User: How can a small helical binder grip a surface where nonpolar patches are interspersed with polar and charged groups? My target is a bacterial hemin receptor.

Target: MTLSTHQIDLIQSSFTSAIVASDEVAATFYARLFELDPSLRHLFKGDMYAQGIKLMQLLGVLVAGLYELESHLVPAIEGLGQRHVHYGVKPEDYGTVGQALLWALDETLGSEFTPEVRDAWTEVYGIVVQVITERVYGAQKPI

Starting binder: SREAELRARIAELEAERAKISRAWPRAMRELARRGEATPETIDELKKKYGPELAAIQKKIRELERQL

A model of the two together, with the target as the first chain:
Amino acid sequence: MTLSTHQIDLIQSSFTSAIVASDEVAATFYARLFELDPSLRHLFKGDMYAQGIKLMQLLGVLVAGLYELESHLVPAIEGLGQRHVHYGVKPEDYGTVGQALLWALDETLGSEFTPEVRDAWTEVYGIVVQVITERVYGAQKPI
Amino acid sequence: SREAELRARIAELEAERAKISRAWPRAMRELARRGEATPETIDELKKKYGPELAAIQKKIRELERQL
């Protein structure tokens, strides 16, 4: 999976609209996530509003770093993945997370979330999952 | 006409929105290029650009309701 420069520009531009409504994006994301898989609720402890703020801040770092993937973004994604393994997140849970994220962006961005923008977000999310799967879960291979 | 005046006002606001929609991603990319894209610096960009963008979007929606 690779991102074109055009796709990166679409992601970064649409993200500025999403972050302006960041409380709505985060709330819609969690509502959809727990609708799709209620069992995931146990992975989230404490204040959901504060969790939403952290989610949107981390998403912003990811979006900002898309041009600097190998030097900055991949190490950050690996760290995120390691923490999620510790909390009990399974590789298949990222599929559900991705559906909820795209849903939240679609609901929040409306007509701005064109098929082209959706495809770009799908690609970047796929890269994140690939990095986590290969570098975090794959690193747990037997001796 | 009133409709034409509303549409002209909306177009002006859309042009202002477009300026922010170009400047904000450019600022994000510059932070990342310098290795300075952090939760804190992203939040600073949101504080810098976010209120104006939100106000413009709100005003556009208000005018669109009058069409």
């Amino acid at each position: 999976m690779t991102l074109s420069t055009h796709q990166i520009d679409l992601i970064q531009s649409s993200f500025t609209s999403a972050i302006v409504a960041s409380d709505e994006v985060a709330a819609t994301f969690y509502a959809r996530l727990f609708e799709l898989d209620p069992s995931l609720r146990h992975l989230f402890k404490g204040d959901m509003y504060a969790q939403g703020i952290k989610l949107m801040q981390l998403l912003g770092v990811l979006v900002a770093g898309l041009y600097e993937l190998e030097s900055h973004l991949v190490p950050a994604i690996e760290g995120l993945g390691q923490r999620h393994v510790h909390y009990g997140v399974k590789p298949e849970d990222y599929g559900t997370v991705g559906q909820a994220l795209l849903w939240a962006l679609d609901e929040t961005l409306g007509s701005e979330f064109t098929p082209e923008v959706r495809d770009a977000w799908t690609e970047v999310y796929g890269i994140v999952v690939q990095v986590i799967t290969e570098r975090v879960y794959g690193a747990q291979k037997p001796i | 006409s009133r409709e034409a005046e509303l549409r002209a006002r909306i177009a002006e606001l859309e042009a202002e929105r477009a300026k922010i929609s170009r400047a904000w991603p450019r600022a994000m990319r510059e932070l990342a290029r310098r290795g300075e894209a952090t939760p804190e610096t992203i939040d600073e960009l949101k504080k810098k650009y976010g209120p104006e963008l939100a106000a413009i979007q709100k005003k556009i929606r208000e005018l669109e309701r009058q069409l």

Model: It has to cover the nonpolar patches without crowding them or stranding polar groups. The structures and binding effects here all come from a prediction model's judgment of the interface, not from measurement.

User: The first variant makes the binder changes Ala37→His, Pro39→Arg and Asp43→Ala. Pro39 packs against target Gln57 and Val61; the other two only graze the target.

Model: Predicted affinity is lower, and no reliable pose emerges. Losing proline's compact, rigid ring may matter, but the changes cannot be separated.

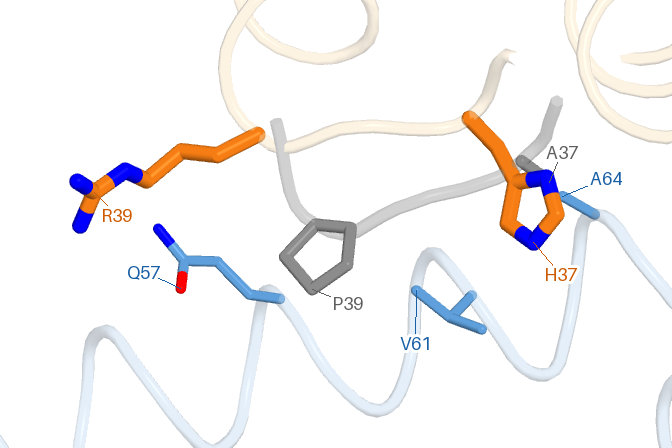
Pro39→Arg and Ala37→His near target Gln57, Val61 and Ala64, with old side chains gray, new ones orange and target residues blue. These views use one predicted model apiece and draw its polar contacts as dashes; some don't hold up in repeat predictions, and the text doesn't count them.

User: What about Ala32→Phe? The alanine rests on target Ala64.

Model: This is expected to be a weaker binder, with no dependable pose. The ring probably lacks room where the helices meet.

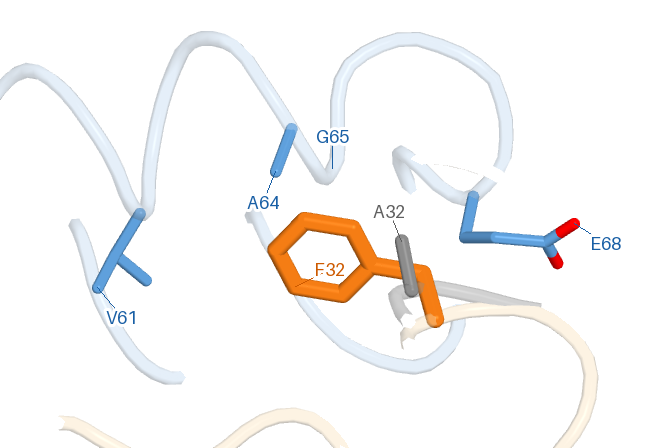
Ala32→Phe, overlaid on the earlier pose, near target Val61 and Ala64.

User: And Ile42→Phe, on the second helix? Ile42 lies against target Gly60 and Val61.

Model: It is predicted to stabilize the complex, and this becomes the parent sequence. The pose shifts, and Phe42 meets target Phe15, Met56 and Gln57, probably filling a nonpolar patch beyond isoleucine's reach. Binder Ser21 gains a hydrogen bond to target Thr16, while binder Arg29 loses its salt bridge to target Asp9.

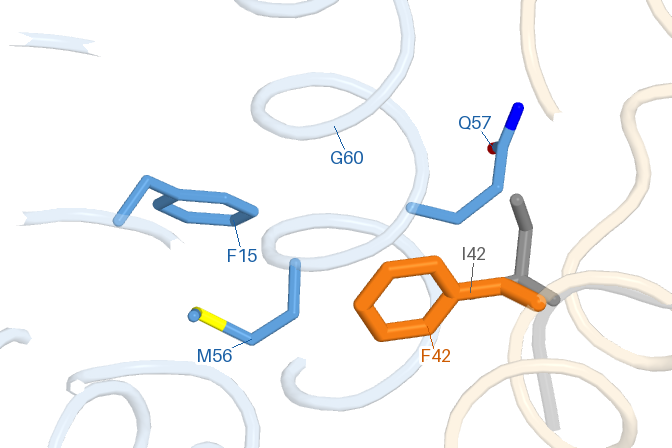
Ile42→Phe, with the old binder overlaid on the new pose, near target Phe15, Met56 and Gln57.

User: Suppose Phe42→Ile, at that patch, accompanies Ala54→Ile, where alanine brushes target Val20.

Model: Predicted affinity is far lower, and the placement is uncertain. The starting binder docks with Ile42, so crowding at 54 may compound the ring's loss.

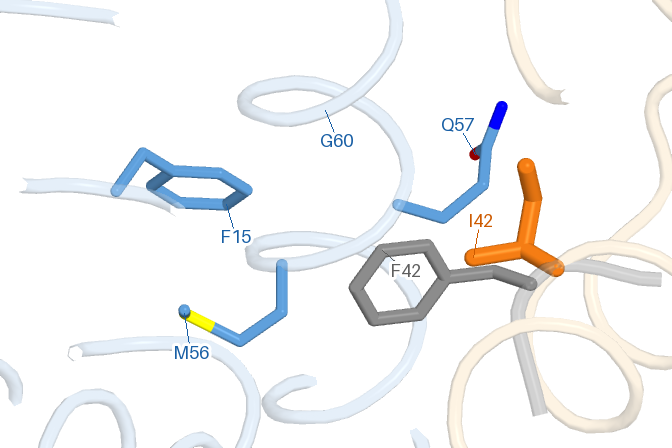
Phe42→Ile, overlaid on the earlier pose, near target Phe15 and Met56.

User: How do Ser21→Met and Arg33→Ser fare? Ser21 hydrogen-bonds to target Thr16, and Arg33 pairs with target Glu68.

Model: The variant is inferior by the score. Met21 touches target Ser13 and Thr16 without the hydrogen bond, the salt bridge goes, and binder Trp24 loses contacts. Trading polar pairing for packing may be the cost.

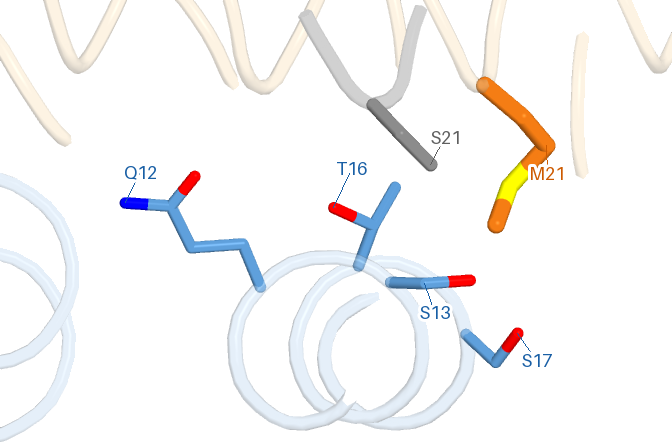
Ser21→Met beside target Ser13 and Thr16.

User: Take Pro25→Phe with Phe42→Ile. Pro25 sits against target Gln12 and Ala64, and Phe42 on its nonpolar patch.

Model: By the model, this is much less likely to bind, and it finds no trustworthy pose. Phe25 may be too bulky, while Ile42 presumably underfills the patch.

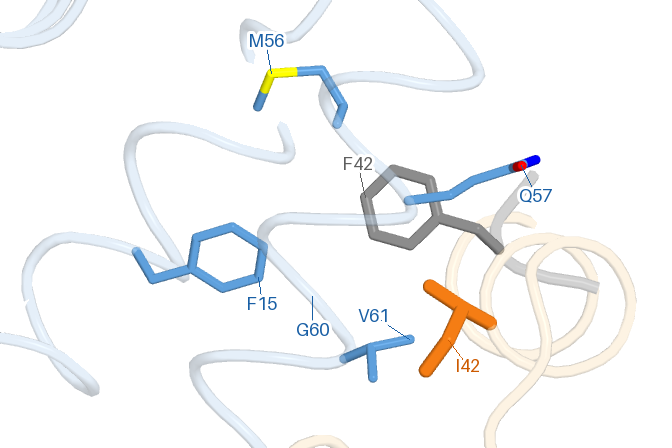
Phe42→Ile near target Phe15, Met56 and Val61.

User: Consider Arg17→Ala, Arg29→His and Ala54→Leu. Arg17 hydrogen-bonds to target Ser17, Arg29 to the backbone of target Ala64, and Ala54 skims target Val20.

Model: A much weaker binder is expected, without a settled pose. Removing long hydrogen-bond donors and enlarging 54 could each contribute.

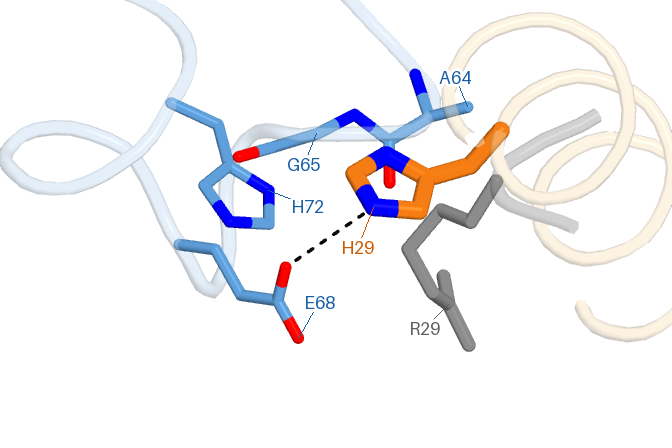
Arg29→His near target Ala64, Gly65 and Glu68.

User: What of Arg33→Ala and Ala37→Ser? Arg33 pairs with target Glu68, and Ala37's backbone hydrogen-bonds to target Gln57.

Model: Predicted affinity is about the same, so the parent sequence stays. Ser37 adds a side-chain hydrogen bond to Gln57, while the salt bridge and some packing disappear. Either the bridge matters little or the effects cancel.

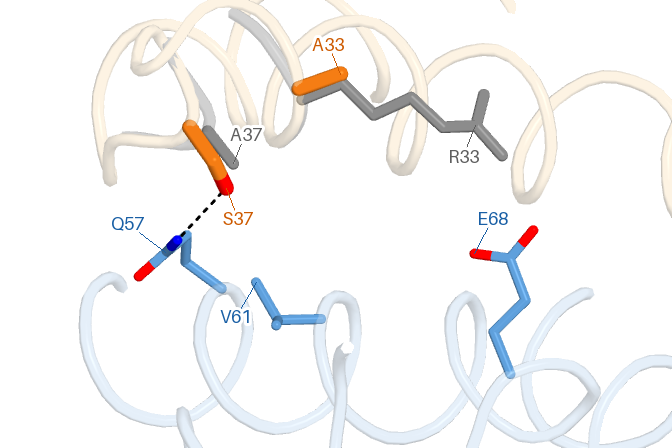
Ala37→Ser and Arg33→Ala near target Gln57 and Glu68.

User: And Arg33→Gln, Ala37→Glu and Ala54→Glu, whose original residues meet target Glu68, Gln57 and Val20, respectively?

Model: Together they are predicted to destabilize the complex. Gln33 finds no steady partner, and although Glu37 reaches target Val61, binder Pro39 leaves target Gln57. Carboxylates beside valines may be a poor match.

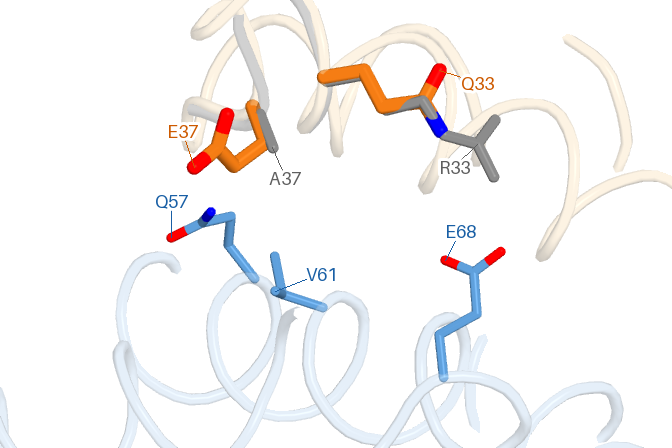
Ala37→Glu and Arg33→Gln near target Gln57, Val61 and Glu68.

User: Now Arg33→Tyr, at the bridge to target Glu68, plus Gly50→Ser, where glycine hardly reaches target Val20.

Model: By the score, it is level with the parent sequence, which is kept. Tyr33 hydrogen-bonds to Glu68 and leans on target His72, plausibly substituting for the bridge. Ser50 only skims the surface.

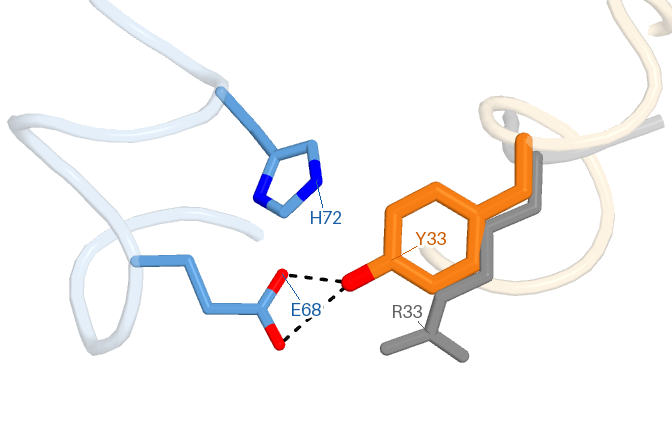
Arg33→Tyr beside target Glu68 and His72.

User: What happens with Thr38→Ser and Phe42→Glu? Thr38 grazes target Gln57, and Phe42 covers target Phe15 and Met56.

Model: Binding is far less likely, by the model, and no convincing pose forms. Burying a charge against nonpolar side chains is the likeliest penalty.

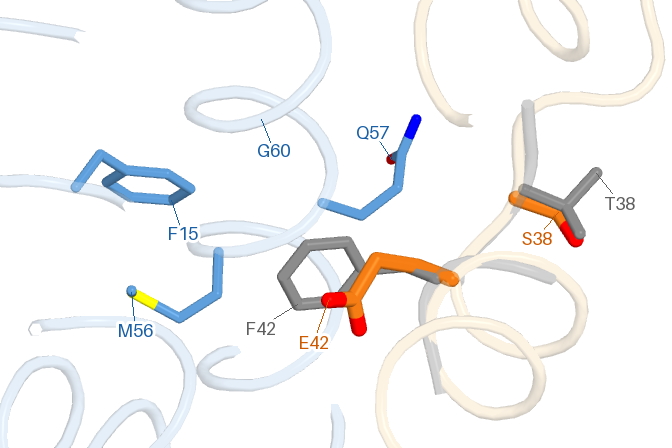
Phe42→Glu and Thr38→Ser, overlaid on the earlier pose, near target Phe15, Met56 and Gln57.

User: How about Ser21→Asp and Leu53→Ile? Ser21 bonds to target Thr16, and Leu53 touches target Thr16, Ile19 and Val20.

Model: This is expected to be a stronger binder, and becomes the parent sequence. Asp21 hydrogen-bonds to both target Ser13 and Thr16, while Ile53 keeps Thr16 and Val20. A carboxylate probably suits those hydroxyls, though either change could be responsible.

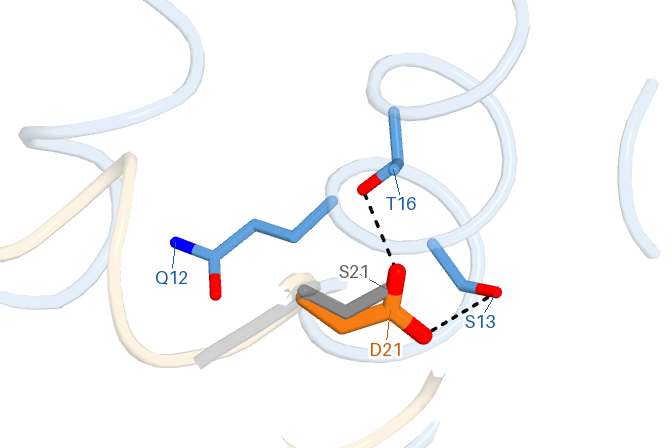
Ser21→Asp beside target Ser13 and Thr16.

User: Next come Arg17→Lys, Pro25→Ile and Arg33→His. Arg17 now contacts target Ser13, Thr16, Ser17 and Glu112. Pro25 meets target Gln12 and Ala64, and Arg33 has no steady partner here.

Model: Predicted affinity is higher, and all three carry forward. Lys17 gives up the salt bridge to Glu112 but hydrogen-bonds to the Ser13, Thr16 and Ser17 hydroxyls. Ile25 retains proline's contacts and may favor a regular helix. His33 bonds to target Glu68 and packs against target His72. Any of these could help.

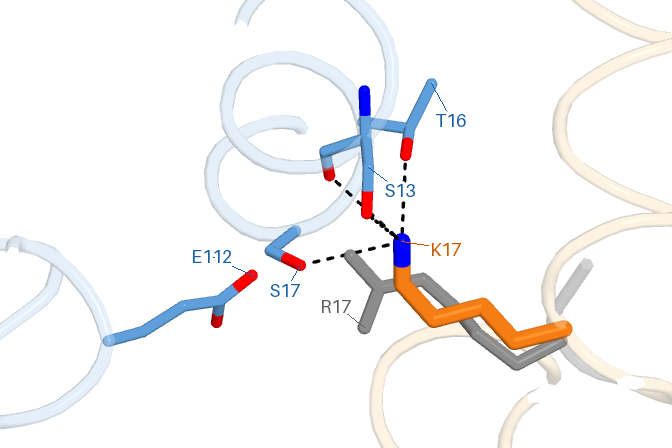
Arg17→Lys near target Ser13, Thr16, Ser17 and Glu112.

User: And Ala32→Val, Lys46→Arg and Gly50→Tyr? Ala32 touches target Val61. Lys46 lies along target Ile19 and Val20, bonding to target Ser22 and Asp23, and Gly50 brushes Ile19 and Val20.

Model: The trio is predicted to destabilize the complex severely, leaving no credible pose. Every replacement is larger, so crowding is plausible, as with Phe32.

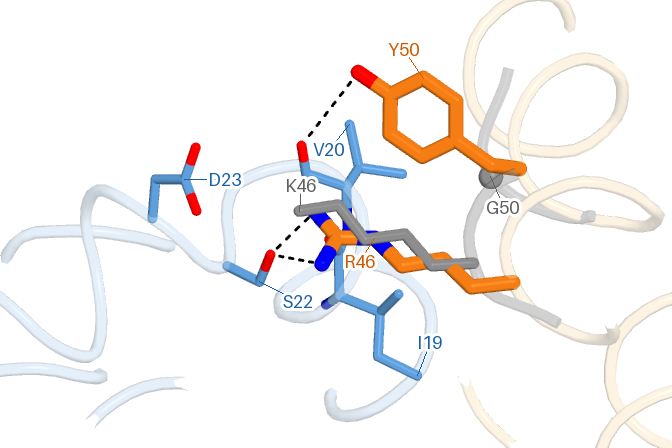
Lys46→Arg and Gly50→Tyr near target Ile19, Val20, Ser22 and Asp23.

User: What about Trp24→Leu, Asp43→Met and Gln57→Leu? Trp24 spans target Phe15, Thr16, Ile19 and Gly60. Asp43 lacks a steady contact, and binder Gln57 hydrogen-bonds to target Ser17 and Glu112.

Model: This variant is superior by the score and becomes the parent sequence. Leu24 touches only target Thr16, while binder Met28 takes up target Phe15 and binder Phe42 moves from Phe15 to target Ile19. Met43 reaches target Ile53, and Leu57 rests on target Ser17. Repacking around the smaller leucine may help, as may methionine's new nonpolar contact.

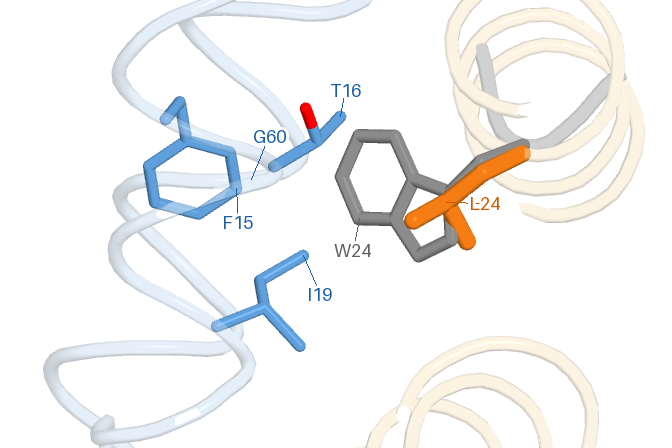
Trp24→Leu near target Phe15, Thr16, Ile19 and Gly60.

User: And Ile25→Arg with Leu57→Met? Ile25 packs against target Gln12, Thr16 and Ala64, and Leu57 against target Ser17.

Model: Predicted affinity is much lower. Met57 keeps its contact, and Arg25 forms a salt bridge with target Asp9 but leaves Thr16 and Ala64. Binder Lys17 loses its hydrogen bonds to target Ser13 and Thr16. The new bridge apparently cannot repay those losses.

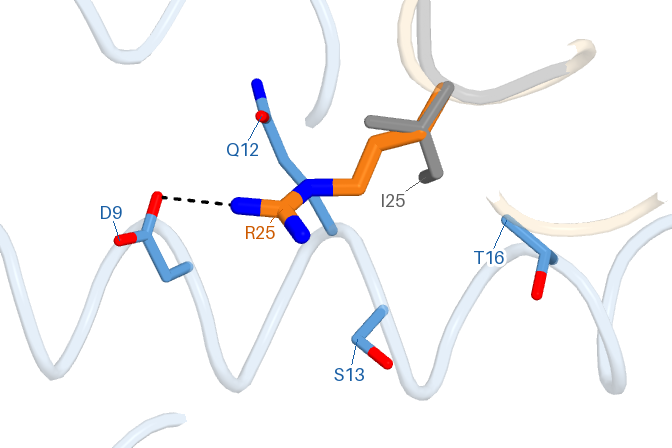
Ile25→Arg, with the old binder overlaid on the new pose, near target Asp9, Gln12 and Thr16.

User: Which design comes out best, and what does this target want?

Model: The one that adds Leu24, Met43 and Leu57 is expected to be a far stronger binder than the start: SREAELRARIAELEAEKAKIDRALIRAMRELAHRGEATPETFMELKKKYGPEIAAILKKIRELERQL

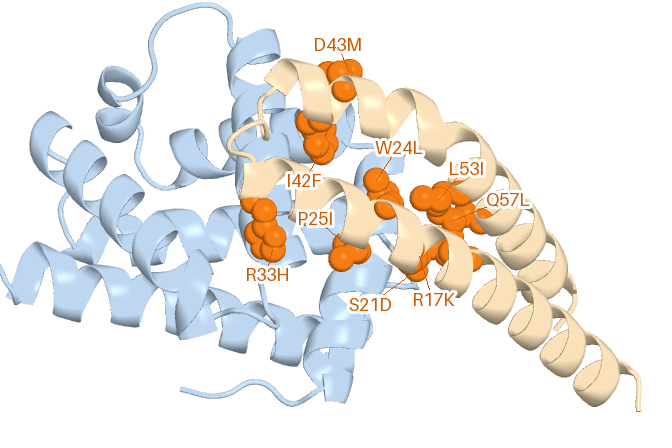
The final complex, with the target pale blue, the binder pale orange and side chains that differ from the start as orange spheres.

The predictions favor a nonpolar center. Binder Phe42, the only gain traced to a single change, covers target Ile19, Met56 and Gln57. Around it, binder Leu24, Ile25, Met28, Pro39, Met43 and Ile53 supply midsized nonpolar surfaces.

At the edges, they favor hydrogen-bonding groups: binder Lys17 and Asp21 at the hydroxyl-rich stretch around target Thr16, binder Lys46 at target Ser22, and the backbone of binder Ala37 at target Gln57. Binder position 33 appears more tolerant.

They disfavor bulk at binder position 32 and, less certainly because those changes come in groups, bulk at 50 or 54, charge at 25 or 42, and salt bridges gained at the expense of packing.